User: How does this nanobody sit on its target, an Imm33-like domain-containing protein?

Target sequence: MQEFIEEQKLLCEEFDSAYIKVNADDEVAIAVQTLDREPIVGIRKKVEAGSKVAWYIYGGELDEGEENLFEIVTITQLLEIFPDVMPYLALEEGFRFMIDQDDYEDVWKADS

Starting nanobody: EVQLVESGGGLVQAGGSLRLSCVASGISIEGHQLAWYRQPPGNERDWVATIRLEKKKYADSVKGRFTVSRDNAKNTLYLQMNSLEPEDTATYYCWDLDAEIWGQGTLVTVSS

Backbone model:
């Protein structure tokens, strides 16, 4: 956890985002079965009433109906599953990222 | 109404070229994360290329042969496909990640 804090702050500064602290018991939605696909996509959505999940993470693209592949995991569990996304998780609502294993990185905020 | 419409598909001999277009209406594609996917007959949909602003990334199978581009004034995404192989036979779809909308697809058939 501590090893990502400085990188998270630097990314928020680089992309003009507020810094949203990431806690170990925070939860994300992740489609673990898709993580061998490229690219890896992350989307920070507005948290709906009755939910505490903001981030949705998957590989490649999701077909219609594949929303059932999302599993809710804690940040602690995410560190064991796919730590590559940890630097991006402090980005504020509306941000998205796309990364792969060849150092491709794109970070942007949706203009909805 | 918001839609993406692909065109430019057809039958081509191996080694040939095609240029696909994806025209957006009802939305602007400027600044959006846009992609091409393809679905070979009887197979799952595969990512081909993505573009946002000047950042582009290609699947290894098409790198060096395909070029993605956009024309914001025409609200159009393009895929230039050169040195086509029979394995490129598929229905090609454009995808706007930010608008969360697919086109209806255009069929490309590459004969040996």
């Amino acid at each position: 956890m501590q090893e990502f804090i400085e990188e998270q702050k630097l990314l928020c500064e680089e992309f003009d985002s507020a810094y949203i602290k990431v806690n170990a018991d925070d939860e994300v939605a992740i489609a673990v079965q898709t993580l061998d696909r490229e690219p890896i996509v992350g989307i920070r959505k507005k948290v709906e009433a009755g939910s505490k999940v903001a981030w949705y993470i998957y590989g490649g693209e999701l077909d219609e109906g594949e929303e059932n592949l999302f599993e809710i995991v804690t940040i602690t569990q995410l560190l064991e599953i796919f730590p590559d996304v940890m630097p991006y998780l402090a980005l504020e609502e509306g941000f998205r990222f796309m990364i792969d294993q060849d150092d491709y990185e794109d970070v942007w905020k949706a203009d909805s | 109404e918001v839609q993406l419409v692909e065109s430019g598909g057809g039958l081509v001999q191996a080694g040939g070229s095609l240029r696909l277009s994806c025209v957006a209406s009802g939305i602007s594609i400027e600044g959006h994360q846009l992609a091409w996917y393809r679905q070979p007959p009887g197979n799952e949909r595969d990512w081909v290329a993505t573009i946002r602003l000047e950042k582009k990334k290609y699947a290894d199978s098409v790198k060096g042969r395909f070029t993605v581009s956009r024309d914001n004034a025409k609200n159009t995404l393009y895929l230039q496909m050169n040195s086509l192989e029979p394995e490129d036979t598929a229905t090609y779809y454009c995808w706007d990640l930010d608008a969360e909308i697919w086109g209806q697809g255009t069929l490309v058939t590459v004969s040996s």

Advisor: Numbering runs sequentially along each chain. The binder's Q33, T50 and R52 cover a target strand surface formed by M98, D106 and W108. In CDR3, L97 and D98 meet target R96, while CDR2 lysines pair with target aspartates. The framework touches target P39 and E61.

All structures and outcomes here are computed, with each verdict resting on a predicted interface score and no measurement.

User: What does H32R+Q33Y+K57L do?

Advisor: It is predicted to stabilize the complex and becomes the parent sequence. In CDR1, R32 turns a glancing contact with target D111 into a salt bridge. Y33 still covers target M98 and W108 but hydrogen-bonds to E61 instead of D106. In CDR2, L57 gives up salt bridges to target D100 and D102 and rests against P39. The pose shifts, bringing the framework against target L62 and E64, and no single swap can take the credit.

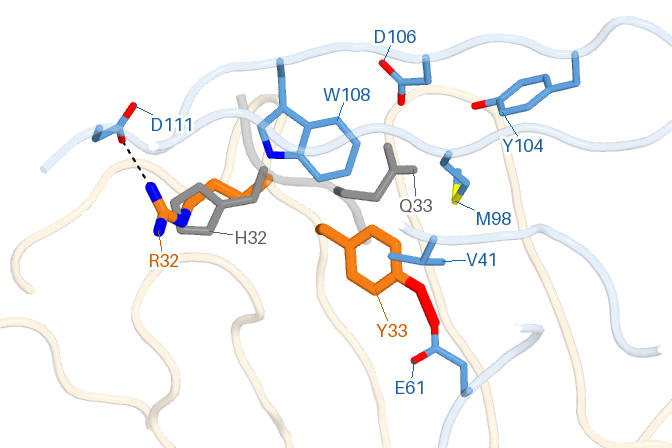
Q33Y and H32R near target E61, M98, W108 and D111, with old side chains gray, new ones orange and target residues blue. In every panel, a dashed line is a polar contact in that particular model; the text counts only contacts that most of the models share.

User: What about L53F+L57V+D98E on that parent?

Advisor: This mutant scores far below the parent sequence. There, binder L53 grazes target D106, L57 touches P39, and D98 forms a salt bridge with R96 and a hydrogen bond to W108. Glutamate's extra length may spoil that geometry, but the mutant cannot be placed reliably, so the cause is uncertain.

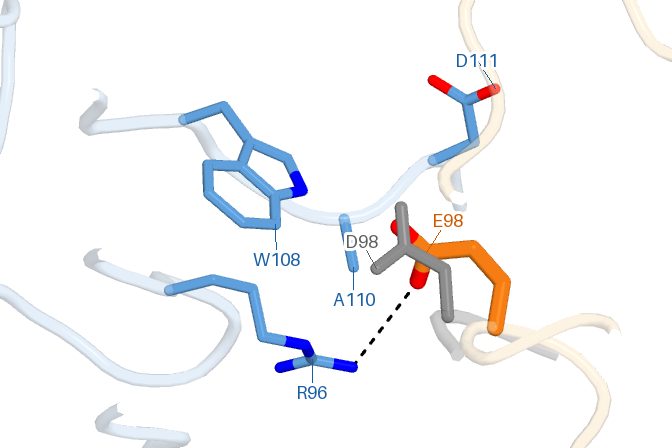
D98E beside target R96, W108 and A110.

User: And R32Y+Y33F+K55R?

Advisor: Predicted affinity falls sharply, and no dependable binding mode emerges. The swaps remove the charge that pairs with target D111 and the hydroxyl that bonds to E61, and they alter the CDR2 partner of target D100. Any of these could contribute.

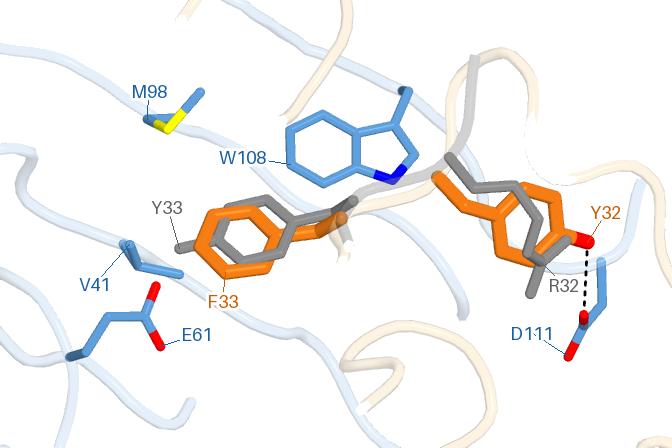
Y33F and R32Y with target E61, M98, W108 and D111.

User: What happens with Y33F alone?

Advisor: It is far inferior by the score. F33 still lies against target E61, M98 and W108, but the hydrogen bond to E61 is gone. Since only the hydroxyl differs, it seems that an aromatic ring here needs that polar tip to suit the neighboring carboxylate.

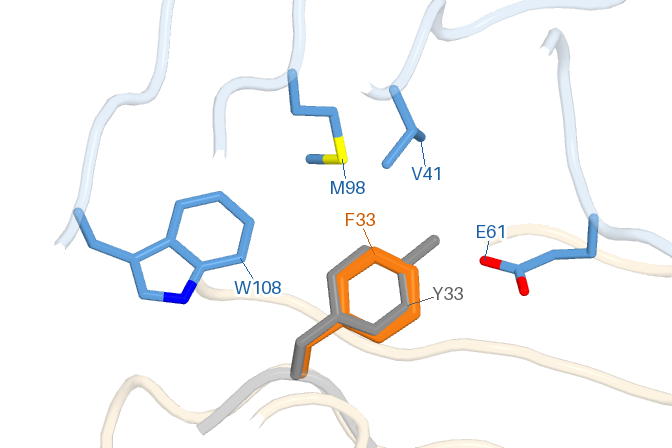
Y33F among target V41, E61, M98 and W108.

User: How does Y33D fare?

Advisor: It is predicted to destabilize the complex greatly, and its placement is unresolved. Aspartate lacks the ring that covers target M98 and W108, and it would probably put a negative charge near E61, where tyrosine donates a hydrogen bond.

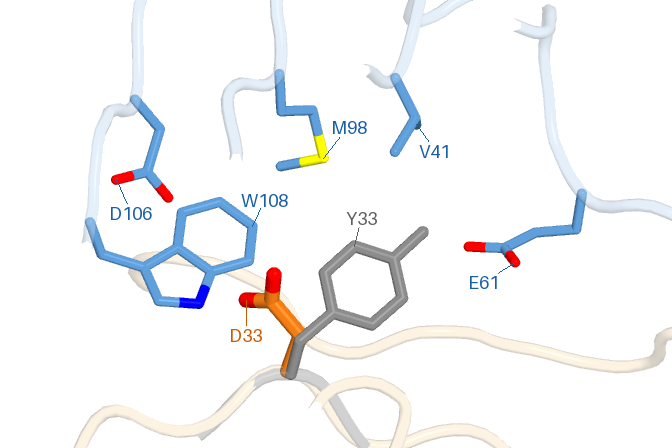
Y33D laid onto the parent's pose, near target E61, M98, D106 and W108.

User: What comes of R32K+T50E+R52M?

Advisor: The mutant scores below the parent sequence and docks differently. K32 has no steady partner, whereas arginine pairs with target D111. In CDR2, E50 trades threonine's hydrogen bond to target E61 for a salt bridge with target K45 and a hydrogen bond to Y56. M52 lies against target Y56, Y58 and F70, whereas R52 engages M98, D106 and W108. The new contacts apparently do not make up for the old.

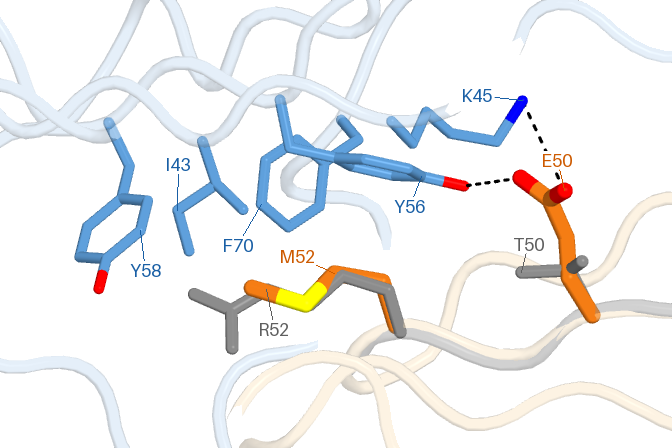
R52M and T50E near target K45, Y56, Y58 and F70, with the old binder laid onto the new pose.

User: What does Y33L+L97W give?

Advisor: A large drop in predicted affinity, with no trustworthy arrangement of the chains. Leucine cannot make Y33's hydrogen bond to target E61, and tryptophan may be too bulky where L97 of CDR3 fits against target I43 and W108. The two effects cannot be separated.

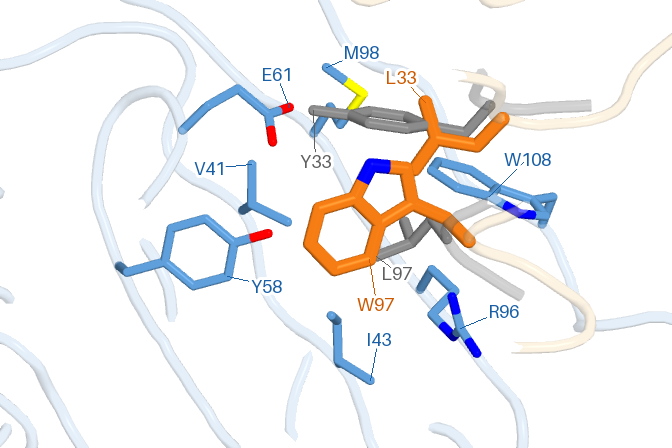
Y33L and L97W with target I43, E61, M98 and W108.

User: How about R32D+Y33Q+E54D?

Advisor: It is inferior to the parent by the score. D32 loses the salt bridge to target D111, a plausible cost. Q33 keeps the hydrogen bond to target E61 and the contacts with M98 and W108, though without a ring. Binder position 54, in CDR2, has no steady contact either way. CDR3 gains bonds to target R96 but loses its touch on I43.

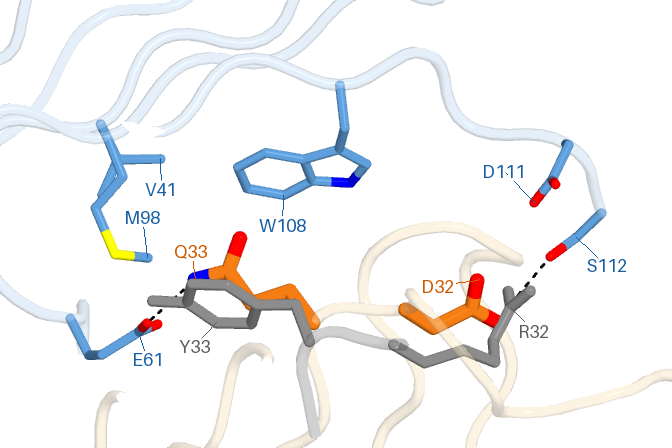
Y33Q and R32D near target E61, M98, W108 and D111.

User: And Y33R+R52V+D98N?

Advisor: It scores far below the parent, and the prediction settles on no clear pose. Binder position 33 loses its ring, while V52 and N98 lack the charges that pair with target D106 and R96. With all three CDRs altered, the blame cannot be assigned.

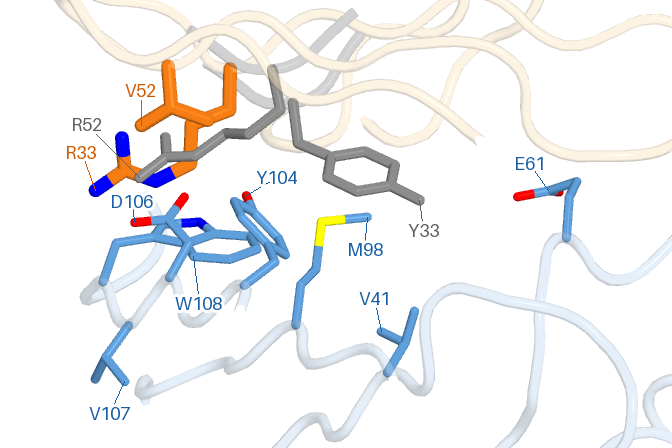
Y33R and R52V beside target E61, M98, D106 and W108.

User: What is the effect of Y33M?

Advisor: Predicted affinity falls. Methionine still covers target M98 and W108 but loses contact with E61, including the hydrogen bond. Binder R45 gains a salt bridge to target E64. The drop is smaller than with phenylalanine, so the missing bond alone does not set the size of the penalty.

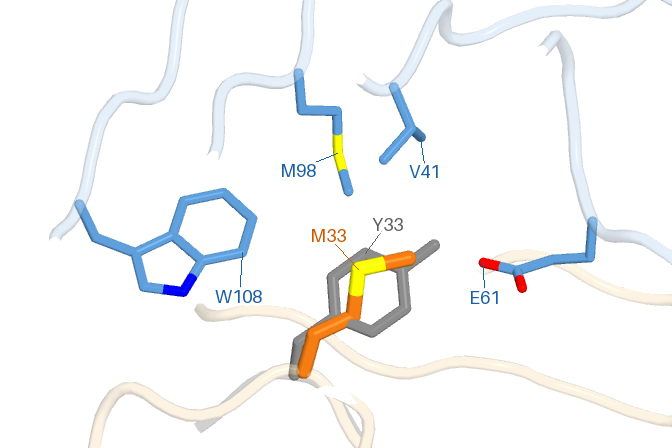
Y33M among target V41, E61, M98 and W108.

User: What about T50K?

Advisor: This swap is predicted to destabilize the complex severely. Binder T50 hydrogen-bonds to target E61, and although lysine could complement that charge, the mutant has no reliable docking. A long side chain may simply not fit where threonine does.

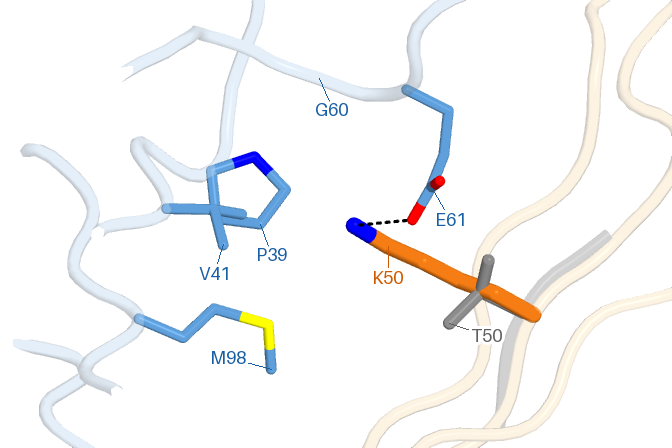
T50K near target P39, E61 and M98.

User: How does Y33F+L53A+L97I compare?

Advisor: It is far inferior by the score, with its position on the target uncertain. A53 shortens a side chain that only skims target D106, and I97 reshapes one that meets I43 and W108. Y33F is very costly by itself, so this says little about the other swaps.

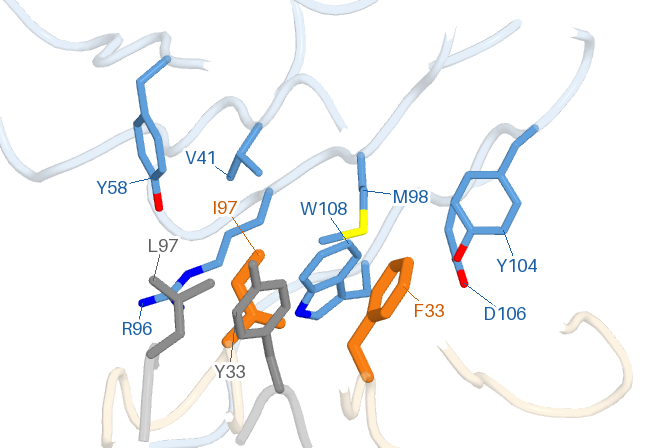
Y33F and L97I with target V41, R96, M98 and W108.

User: And T50N+L53Y+L97K?

Advisor: Predicted affinity falls steeply. The swaps replace the threonine bonded to target E61, add a ring beside D106, and put a charge where leucine meets the nonpolar I43 and W108. That last change looks chemically unsuitable, but there is no credible pose to confirm it.

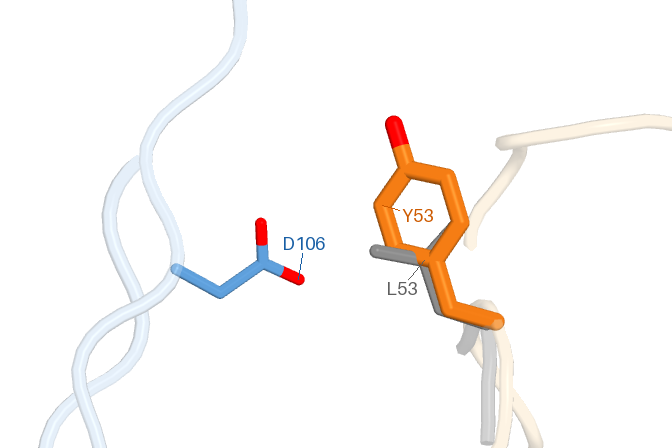
L53Y laid onto the parent's pose beside target D106.

User: What does L53K+K55F do?

Advisor: It scores above the parent sequence and takes its place. K53 turns leucine's faint contact with target D106 into a salt bridge. F55 gives up lysine's salt bridge to target D100 but keeps touching Y104 and reaches P39 and M98. CDR2 thus offers a charge to an acid and a ring to a nonpolar patch, and either or both may help. In the framework, binder R45 pairs with target E64, and binder E44 bonds to the backbone of G65, though it also nears the like-charged E64.

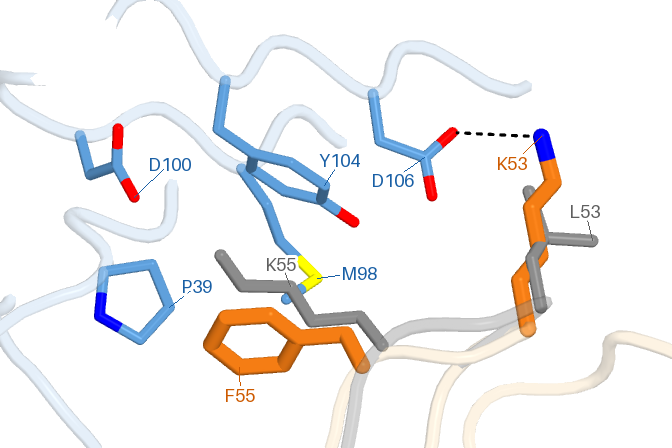
K55F and L53K with target P39, M98, D100, Y104 and D106.

User: What happens with F55L on that sequence?

Advisor: Predicted affinity rises, and this mutant becomes the parent sequence. L55 keeps the contact with target Y104 but no longer reaches P39 or M98, and binder L57 loses contact with target G60. The contacts do not explain the gain, though a smaller nonpolar side chain may fit more easily.

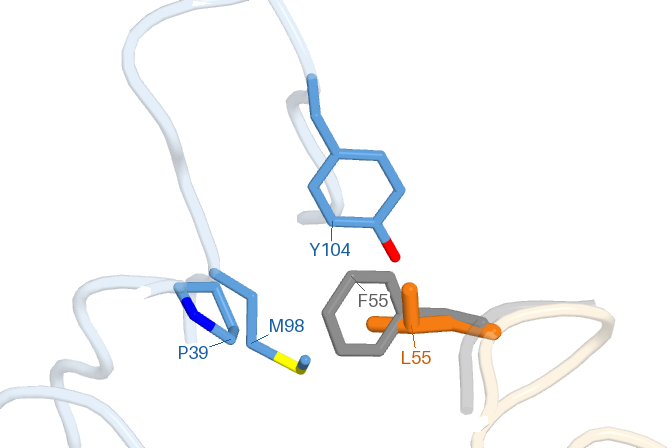
F55L beside target P39, M98 and Y104.

User: How about Y33R+R52G+L97W?

Advisor: It is predicted to destabilize the complex greatly, leaving no well-defined pose. In the parent, Y33 and R52 both lean on target W108 while bonding to E61 and D106 respectively, and L97 touches I43. Losing the ring, deleting a charged side chain and adding bulk probably disrupts the center of the interface.

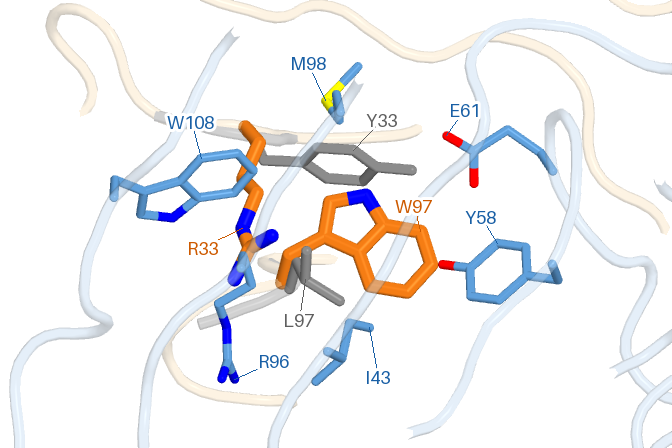
Y33R and L97W laid onto the parent's pose, near target I43, E61, M98 and W108.

User: What comes of T50H+K53N+D98W?

Advisor: The mutant scores far below the parent and cannot be docked with confidence. N53 and W98 cannot form the salt bridges to target D106 and R96, and histidine may crowd the spot where T50 bonds to target E61.

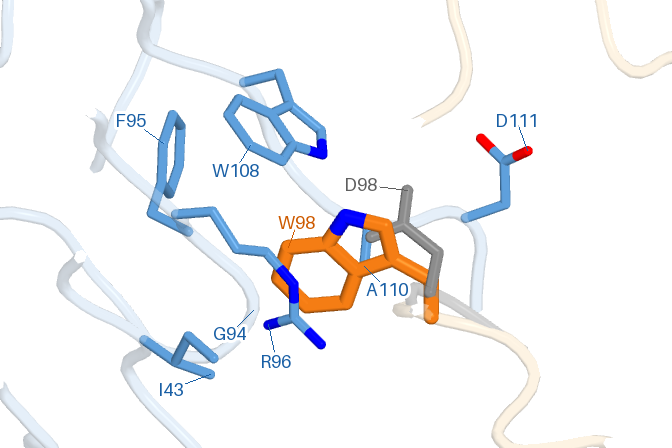
D98W laid onto the parent's pose, near target R96, W108 and A110.

User: And K53S+D98E?

Advisor: By the score it is far inferior, and its binding mode is unclear. Serine gives up the charge facing target D106, while glutamate lengthens the side chain that bonds to R96 and W108. Both mutants carrying D98E fare badly, suggesting that reach matters, but neither isolates it.

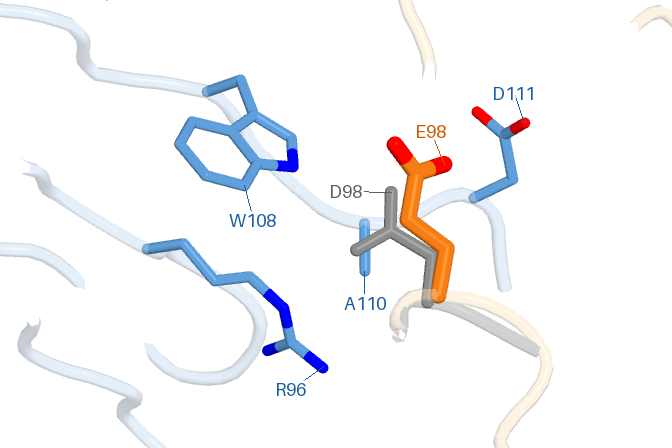
D98E laid onto the parent's pose beside target R96, W108 and A110.

User: Which design comes out on top overall?

Advisor: The one carrying H32R+Q33Y+L53K+K55L+K57L. It scores far above the start, and its predicted interface is moderately confident.

Final sequence: EVQLVESGGGLVQAGGSLRLSCVASGISIEGRYLAWYRQPPGNERDWVATIRKELKLYADSVKGRFTVSRDNAKNTLYLQMNSLEPEDTATYYCWDLDAEIWGQGTLVTVSS

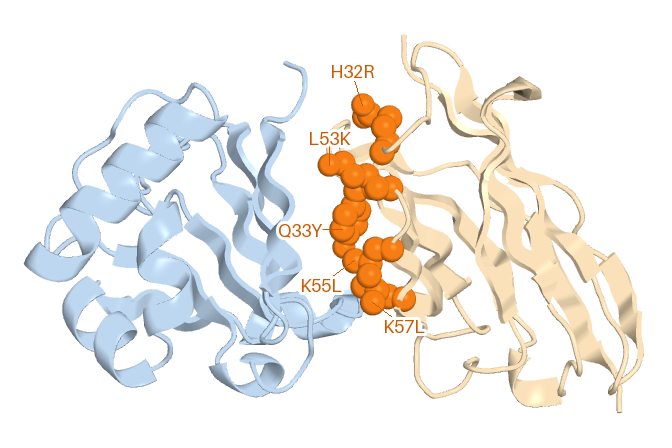
The whole final complex, with the target pale blue, the binder pale orange and side chains that differ from the start as orange spheres.

User: What does this target want from a binder?

Advisor: The predictions favor nonpolar cover for the target's exposed strand surface, with complementary polar groups around it. The clearest preference is tyrosine at binder position 33, which covers target M98 and W108 while hydrogen-bonding to E61. Single swaps also favor threonine over lysine at 50, beside target E61, and leucine over phenylalanine at 55, against target Y104.

With less certainty, because the evidence comes from combined swaps, they favor positive side chains facing the target's acids: R32 for D111, and R52 and K53 for D106. Binder D98 supplies a short acid for target R96 and W108, while L57 and L97 give nonpolar contact with target P39 and I43. Framework residues Y37, E44, R45 and W47 hold the target loop from E61 to G65, though no swap tests them.

The predictions argue against replacing Y33, even with phenylalanine, and against lysine at 50. More tentatively, they disfavor larger side chains at 97 or 98 and removing the charges that meet target R96, D106 and D111.